# Fitting a nanobody to the RRM domain of a yeast G3BP-like protein

A leucine on one of the target's helices offers its greasy side chain to two loops of a nanobody at once. That target is the RRM domain of a putative G3BP-like protein from Schizosaccharomyces pombe. Every structure and binding effect described here is a computed guess, plausible but never measured.

Target sequence: TSVFVKNIPPETSDVSLKSAMSIFGPVKAIEFARRKGTAYVDFVNHECVQLALNKKTLQINNATLNIEERRR

Starting nanobody: QVQLVESGGGLVQAGGSLRLSCAASGRTSDIAHTAWFRRAPGKEREFVAAIFWRSGSIYYTDSVKGRFTISRDHAKNTVSLQMNSLRPEDTAVYYCAAAAESPYPFVVLDSWGQGTRVTVSA

This is the structural model for those sequences.
């Protein structure tokens, strides 16, 4: 029940990323690959994932994050 | 497209109770879930509780489990947060938020209320 997120500014704090993604529902875990600007965001249920994928992008500061299906 | 109005905040002694309400208006049929967030002075906004409208699933952050209860009145499009056994660390501005999904175009809309202040005195 997770999504893959890209284009995350490397200075983004884990707390800020979790807060921003929580609009789609409760976040269970985040695996943030800061150097790559990517993260796996695990939600509590599939409805959260559906909302995030249907949003497709999210603004954080000056950046547009891309939200995609998790492969694997 | 969705407007949210919170009410029910105030000053209460530790151990006391408050009930917050979040009234939704506008295109409420698009709402997927309603959530409560809170922001304590000097801190980032944090998730408190959510209720998913379709499934009825309910989630709480660990620090409020067993003390807070979220519920929804489907007929009135109102979501409530019953806060019992309040502690000074629950002091914050509480925000109601909703995520709604428009069918075409593919848009998830997030709506936020103006916030209601809760102060818990020792």
């Amino acid at each position: 029940t997770s999504v893959f997120v890209k284009n995350i500014p490397p200075e983004t704090s884990d707390v800020s990323l979790k807060s921003a993604m929580s609009i789609f529902g409760p976040v269970k875990a985040i695996e943030f690959a800061r150097r790559k600007g990517t993260a796996y965001v695990d939600f509590v249920n599939h409805e959260c994932v559906q909302l995030a994928l249907n949003k497709k992008t999210l603004q954080i500061n000056n950046a547009t994050l891309n939200i995609e299906e998790r492969r694997r | 497209q969705v407007q949210l109005v919170e009410s029910g905040g105030g000053l209460v002694q530790a151990g006391g109770s408050l009930r917050l309400s979040c009234a939704a208006s506008g295109r409420t049929s698009d709402i997927a879930h309603t959530a409560w967030f809170r922001r304590a002075p000097g801190k980032e906004r944090e998730f408190v509780a959510a209720i998913f409208w379709r499934s009825g699933s309910i989630y709480y952050t660990d620090s409020v489990k067993g003390r807070f209860t979220i519920s929804r009145d489907h007929a009135k499009n109102t979501v409530s947060l019953q806060m019992n056994s309040l502690r000074p660390e629950d002091t914050a501005v509480y925000y109601c938020a909703a995520a709604a999904e428009s069918p075409y175009p593919f848009v998830v809309l997030d709506s936020w209320g103006q916030g209601t202040r809760v102060t818990v005195s020792a």

Residues are numbered sequentially along each chain, not by an antibody scheme. The leucine is target Leu51, and binder Ala32 in CDR1 and Glu101 and Val108 in CDR3 all lean on it. CDR2 lies over target Pro26 and Glu47, while the framework meets the helix carrying target Ser19 and Ile23. Each candidate adds one binder mutation to the best design so far.

## Candidate 1: Pro105Arg

Is Pro105Arg a predicted gain, a loss or neutral for binding?

Result: Neutral. Neither proline nor arginine keeps hold of the target from this CDR3 position. Nearby, binder Val108 loses its packing with target Asn54 and its backbone hydrogen bond to Lys55, at no evident cost. Proline stays.

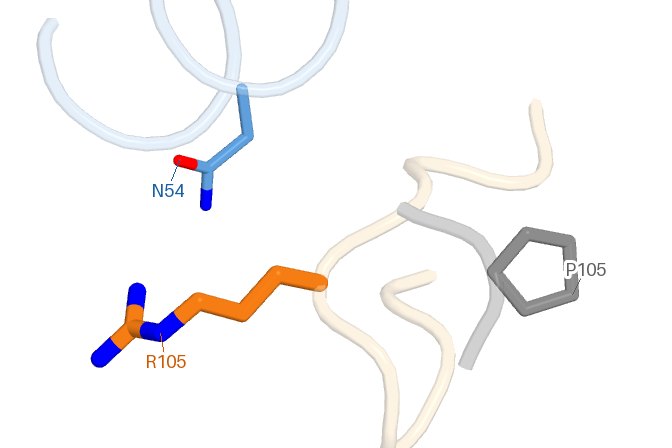
Pro105Arg near target Asn54, with the old binder overlaid on the new pose, the old side chain gray, the new one orange and the target blue. Each close-up shows one of several predicted models, with close polar atoms joined by dashes; some don't hold up in repeat predictions, and the text doesn't count them.

## Candidate 2: Phe52His

Is the Phe52His variant predicted to bind more tightly than the best design so far?

Result: No, less tightly. In CDR2, phenylalanine rests against target Pro26, Glu47 and Cys48. With histidine, the nanobody cannot be placed reliably. A smaller, more polar ring probably covers this patch less well.

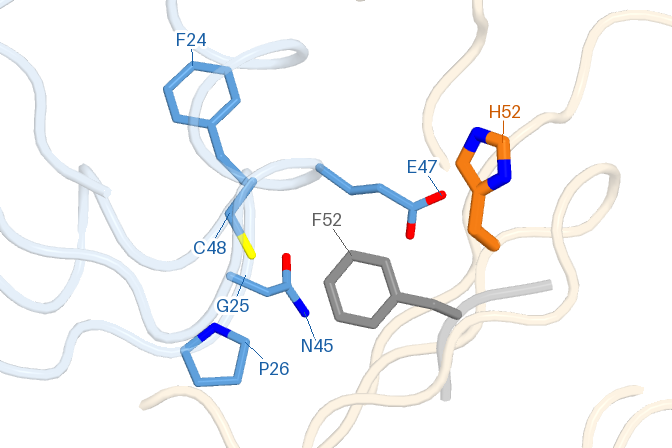
Phe52His with target Pro26, Glu47, Cys48 and their neighbors.

## Candidate 3: Phe52Asp

If Phe52Asp were the only change, would predicted binding remain the same?

Result: No, it would decrease. The binding geometry again becomes uncertain. Aspartate removes the ring and would put a negative charge near target Glu47, either of which could hurt.

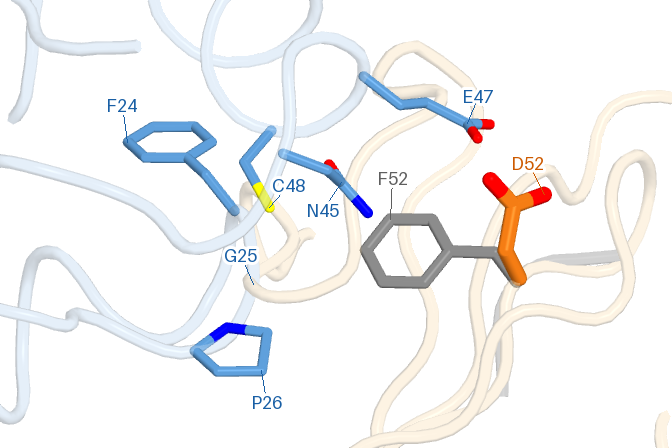
Phe52Asp, overlaid on the earlier pose, near target Pro26, Glu47 and Cys48.

## Candidate 4: Val108Ala

Does Val108Ala count as a gain, a loss or neutral for modelled binding?

Result: Neutral. Valine in CDR3 touches target Leu51, Asn54 and Lys55, whereas alanine makes no lasting contact. Binder Leu109 also replaces Asp110 against target Ile23, so the loop may compensate by shifting. Valine is retained.

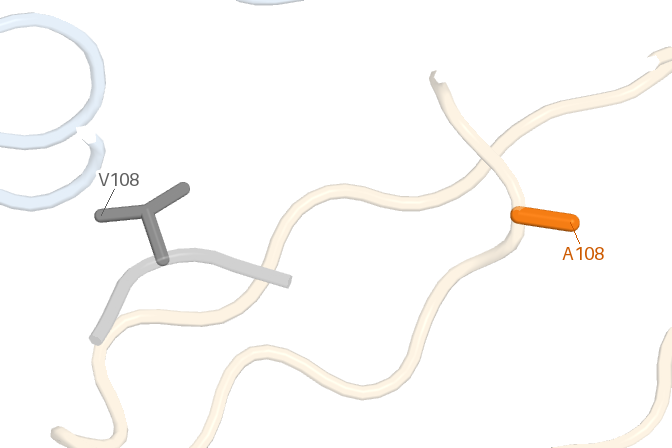
Val108Ala, with the old binder overlaid on the new pose and no target residue close enough to draw.

## Candidate 5: Phe52Glu

Should we expect Phe52Glu to tighten binding?

Result: No, it is predicted to loosen it. No dependable arrangement of the complex emerges. Glutamate is longer than aspartate, but presumably still lacks the flat, nonpolar face that phenylalanine lays against target Pro26 and Cys48.

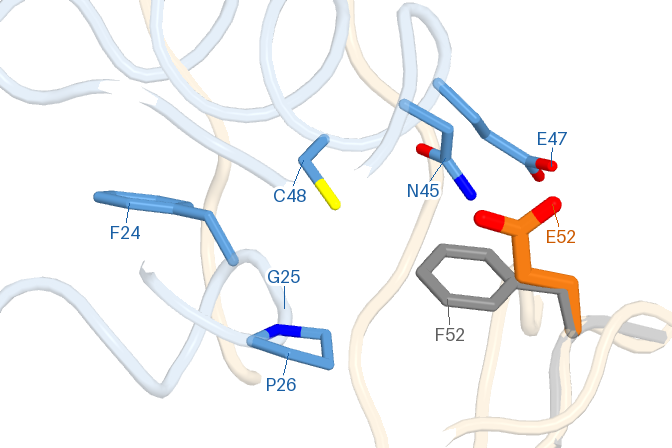
Phe52Glu, overlaid on the earlier pose, near target Pro26, Glu47 and Cys48.

## Candidate 6: Ser57Arg

With Ser57Arg as the sole difference, would computed binding hold steady?

Result: Yes, it would stay about the same. This CDR2 serine has no persistent target contact, and arginine only grazes target Asn45. No salt bridge to nearby target Glu47 appears, and serine stays.

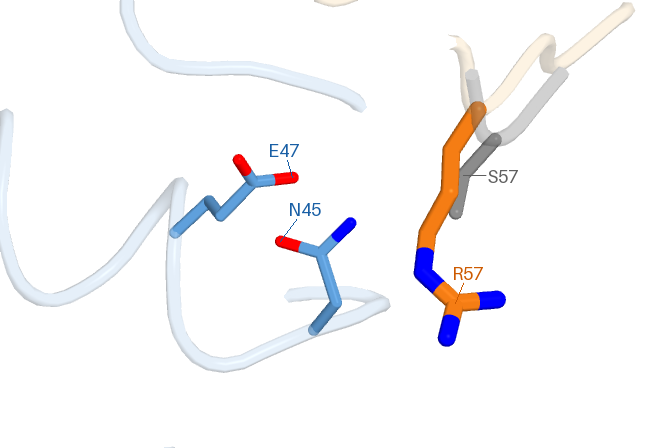
Ser57Arg beside target Asn45 and Glu47.

## Candidate 7: Ala32Leu

Gain, loss or neutral: what is the binding prediction for Ala32Leu?

Result: Loss. Alanine in CDR1 sits against target Leu51, and with leucine the nanobody's placement becomes doubtful. The interface as it stands may not accommodate the extra bulk. The starting sequence remains the best design so far.

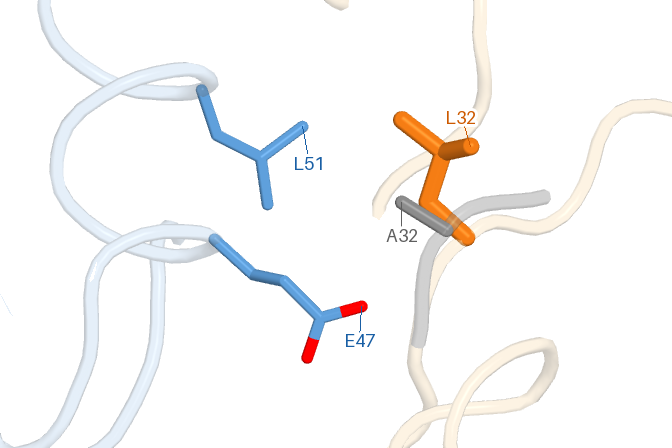
Ala32Leu beside target Glu47 and Leu51.

## Candidate 8: Phe52Pro

Does the modelled Phe52Pro variant hold the target more tightly?

Result: No, less tightly. Once more there is no trustworthy pose. Proline is largely nonpolar, but it probably cannot span target Pro26, Glu47 and Cys48 as phenylalanine does, and it may distort the CDR2 backbone.

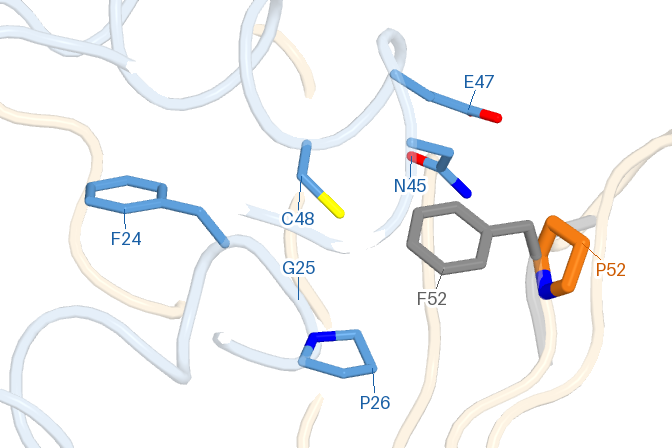
Phe52Pro, overlaid on the earlier pose, near target Pro26, Glu47 and Cys48.

## Candidate 9: Glu101Tyr

Would Glu101Tyr alone leave predicted binding unchanged?

Result: No, it would increase. Tyrosine keeps this CDR3 position against target Leu51 but gives up glutamate's hydrogen bond to target Asn54. Elsewhere, binder Ala99 reaches target Leu51 and binder Phe37 reaches target Ile23. The backbone of binder Val108 switches its hydrogen bond from target Lys55 to the backbone of Asn54.

An uncharged ring plausibly suits the leucine better and helps its neighbors settle. Tyr101 is carried forward.

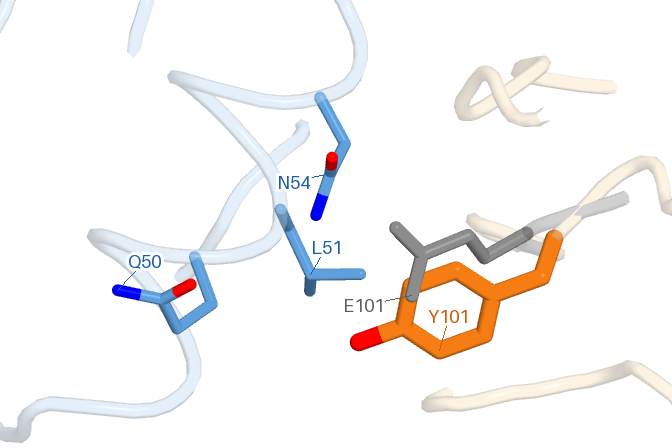
Glu101Tyr with target Gln50, Leu51 and Asn54.

## Candidate 10: Val107Arg

How should Val107Arg be labelled for predicted binding: gain, loss or neutral?

Result: Gain. Valine in CDR3 brushes target Asn54 and Lys56, and arginine brushes only Asn54. These contacts do not explain the improvement. Arg107 joins the best design so far.

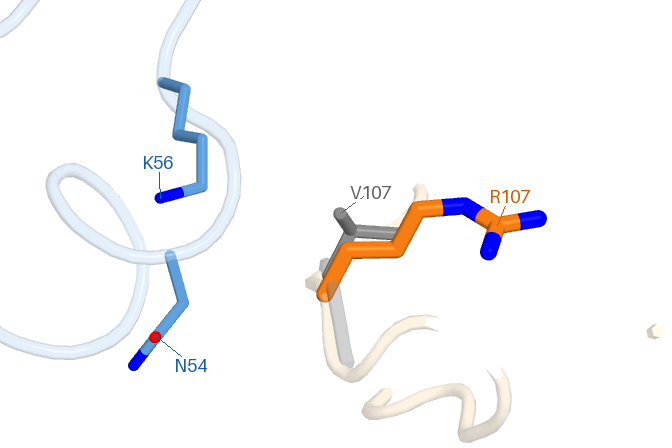
Val107Arg near target Asn54 and Lys56.

## Candidate 11: Tyr101Leu

Is Tyr101Leu expected to bind more tightly than the best design so far?

Result: No, less tightly. Leucine loses tyrosine's packing against target Leu51 and merely skims Asn54, while the backbone hydrogen bond of binder Val108 returns to target Lys55. Being uncharged and greasy seems insufficient here, so the ring's shape or reach may matter. Tyrosine stays.

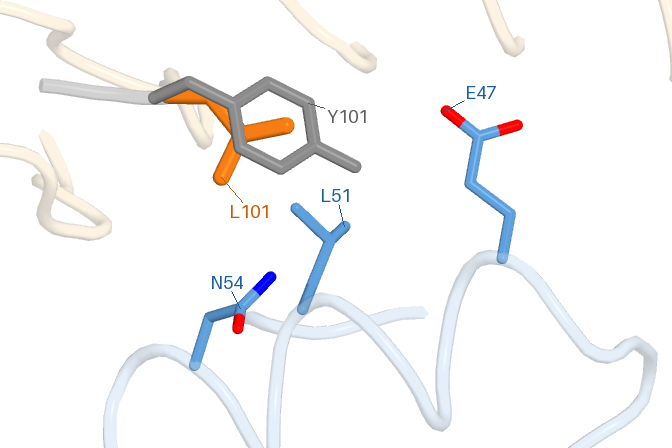
Tyr101Leu with target Glu47, Leu51 and Asn54.

## Candidate 12: Phe106Tyr

If only Phe106Tyr were added, would modelled binding stay level?

Result: Yes, roughly level. Phenylalanine in CDR3 lies against target Asn54, and tyrosine makes only glancing contact with it. That packing apparently contributes little, and the mutation is not kept.

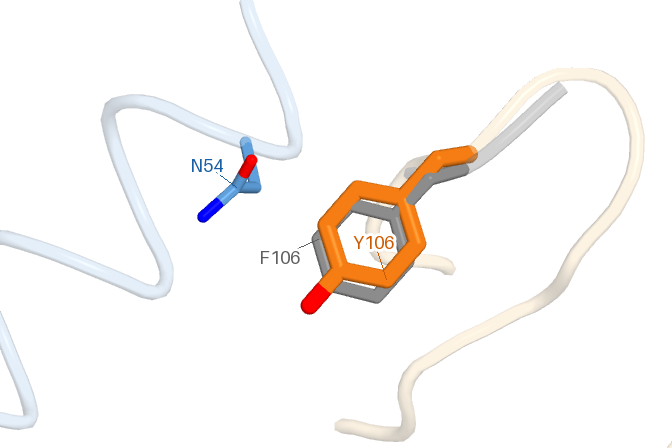
Phe106Tyr beside target Asn54.

## Candidate 13: His33Phe

Is the computed effect of His33Phe on binding a gain, a loss or neutral?

Result: Loss, and a large one. Histidine in CDR1 forms a hydrogen bond to the backbone of target Ile23 and rests on Phe24. Phenylalanine cannot make that bond, although it touches target Ile23, Phe24, Gly25 and Leu51. Farther away, binder Glu44 loses its hydrogen bond to target Ser16.

Wider contact need not mean a better fit: the larger, rigid ring may crowd this spot and shift the framework. Histidine stays.

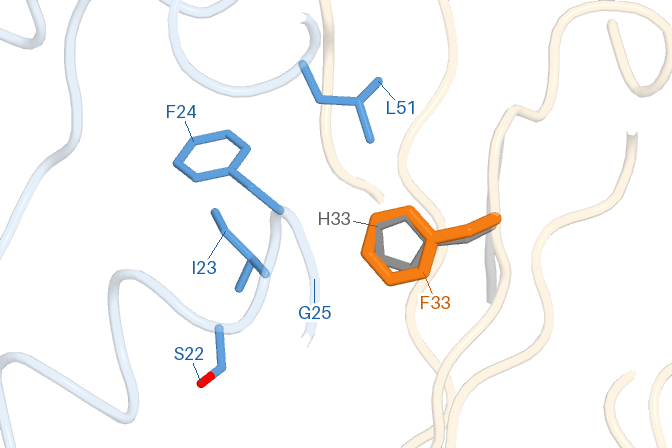
His33Phe among target Ser22, Ile23, Phe24, Gly25 and Leu51.

## Candidate 14: Ala99Leu

Does Ala99Leu give tighter predicted binding?

Result: Yes, tighter. Alanine in CDR3 reaches only target Leu51, whereas leucine also reaches Ile23 and Phe24, probably filling nonpolar space between the two helices. Binder His33 shifts its packing from target Phe24 to Leu51, binder Asp110 settles against target Lys55, and binder Phe47 leaves target Ser22. Leu99 is carried forward.

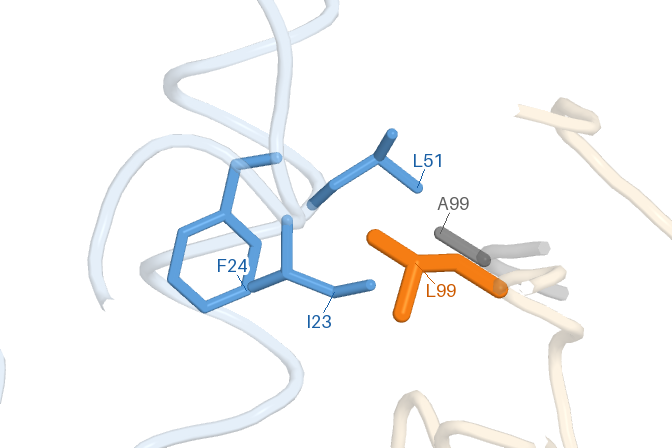
Ala99Leu with target Ile23, Phe24 and Leu51.

## Candidate 15: His33Leu

With His33Leu as the only difference, would expected binding remain the same?

Result: Yes, about the same. Leucine gives up the hydrogen bond to the backbone of target Ile23, keeps contact with Leu51 and adds Phe24. The bond therefore looks replaceable, at least with binder Leu99 present, which suggests that phenylalanine suffers from its size or shape. Histidine is retained.

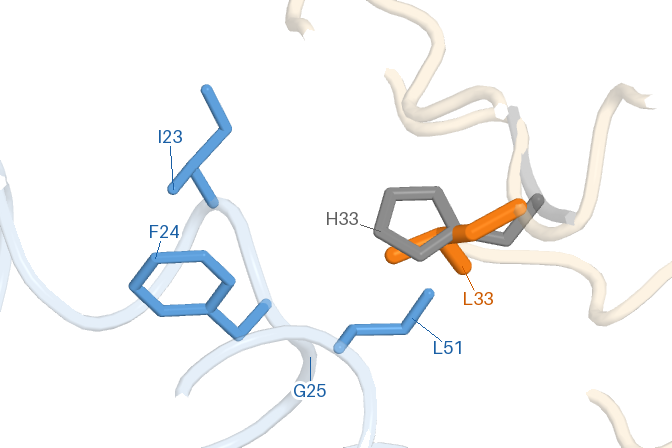
His33Leu among target Ile23, Phe24, Gly25 and Leu51.

## Candidate 16: Asp110Asn

For modelled binding, is Asp110Asn a gain, a loss or neutral?

Result: Neutral. Aspartate in CDR3 lies against target Lys55 and forms a salt bridge with it. Asparagine substitutes a hydrogen bond and also touches target Ile23. A neutral polar partner seems to serve about as well as a charged one. Aspartate stays.

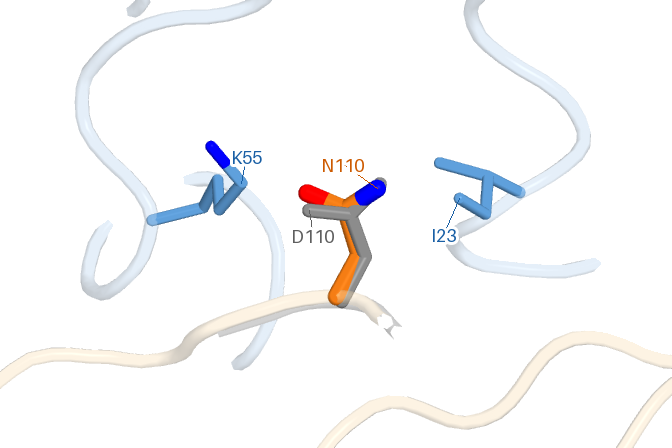
Asp110Asn with target Ile23 and Lys55.

## Candidate 17: Ala32Leu

Is Ala32Leu predicted to make the best design so far bind more tightly?

Result: Yes, more tightly. Leucine contacts target Leu51 just as alanine does, but its surroundings rearrange. Binder Phe52 gains target Leu51, binder Phe47 gains target Gly25, and binder Ser57 forms a hydrogen bond to target Glu47. In exchange, binder Tyr101 and Val108 come off target Leu51, and binder Phe106 comes off target Asn54.

The same mutation is a loss in candidate 7. The binder now carries Tyr101, Arg107 and Leu99, which presumably let it accommodate the larger side chain, though no candidate isolates which is responsible. Leu32 is kept.

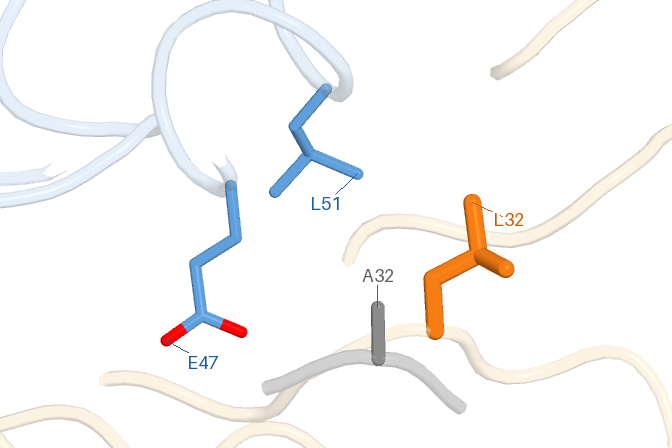
Ala32Leu with target Glu47 and Leu51.

## Candidate 18: Ile58Thr

Would computed binding be unchanged by Ile58Thr alone?

Result: No, it would decrease. Neither residue steadily engages the target from this CDR2 position, so the effect is probably indirect. Binder Phe47 gains contacts with target Ser19 and Ser22, but binder His33, Phe37 and Glu44 lose their packing with target Leu51, Ser22 and Val15, respectively. Isoleucine stays.

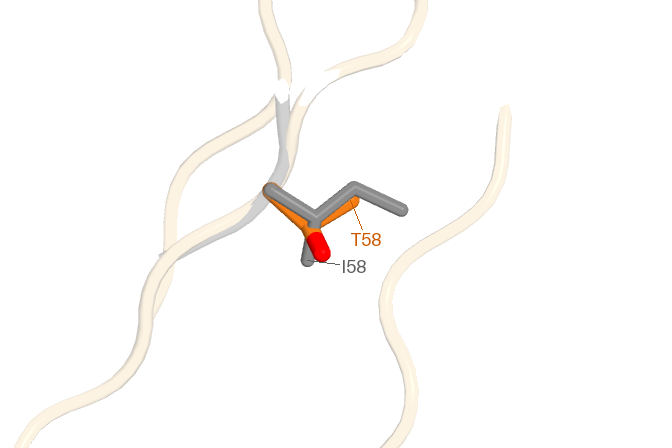
Ile58Thr, with the old binder overlaid on the new pose and no target residue close enough to draw.

## Candidate 19: Thr34Met

Does Thr34Met come out as a gain, a loss or neutral in predicted binding?

Result: Loss. This CDR1 position has no lasting target contact before or after. Yet binder Phe52 loses target Cys48, and binder Tyr59 loses its packing with target Glu47. The longer methionine may nudge CDR2 out of position, and it is not kept.

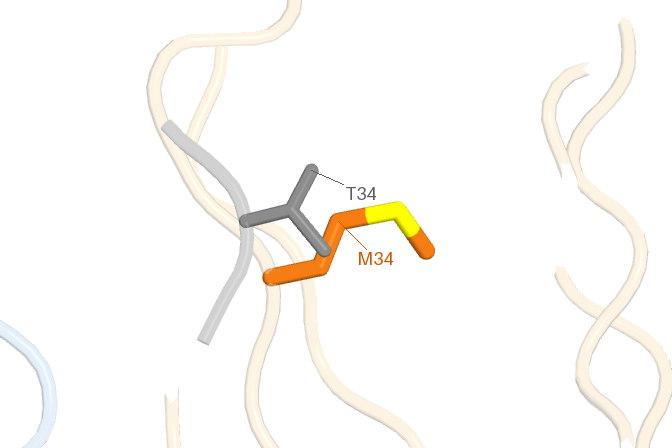
Thr34Met, with no target residue near enough to show.

## The best design overall

Candidate 17 is the overall best, combining Ala32Leu, Ala99Leu, Glu101Tyr and Val107Arg. It is predicted to bind far better than the starting nanobody, and its interface is modelled with confidence.

Final sequence: QVQLVESGGGLVQAGGSLRLSCAASGRTSDILHTAWFRRAPGKEREFVAAIFWRSGSIYYTDSVKGRFTISRDHAKNTVSLQMNSLRPEDTAVYYCAALAYSPYPFRVLDSWGQGTRVTVSA

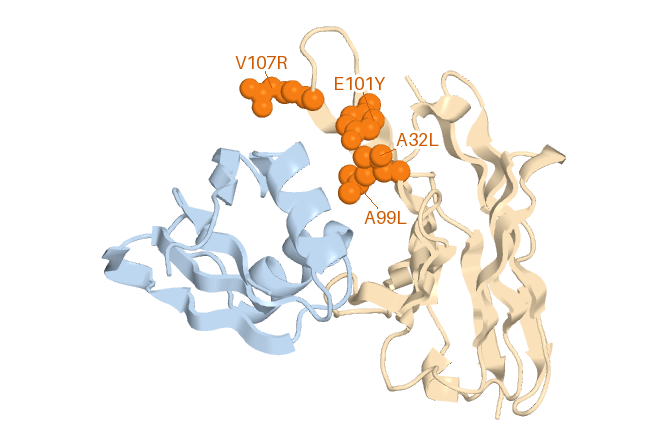
The final complex, with the target pale blue, the binder pale orange and the side chains that differ from the start as orange spheres.

## What this target wants from a binder

The predictions favor nonpolar cover over target Ile23, Phe24 and Leu51. Leucine at binder position 99 spans that patch, and leucine at 32 helps in the design with the remodelled CDR3. Binder position 52 favors phenylalanine over every replacement tried, while 33 accepts histidine or leucine. Tyrosine at 101 and arginine at 107 are favored when introduced, although neither holds a steady contact in the final complex.

Around this core, binder Ser55, Ser57 and Tyr59 offer hydrogen bonds to target Glu47, and either aspartate or asparagine at binder position 110 partners target Lys55. Framework residues Phe37, Glu44, Arg45, Phe47 and Trp112 line the target from Val15 to Pro26, though no mutation tests them.

The predictions argue against acidic residues, histidine or proline at binder position 52, phenylalanine at 33 and leucine at 101. They also favor keeping binder Thr34 and Ile58, which seem to support the interface without touching the target.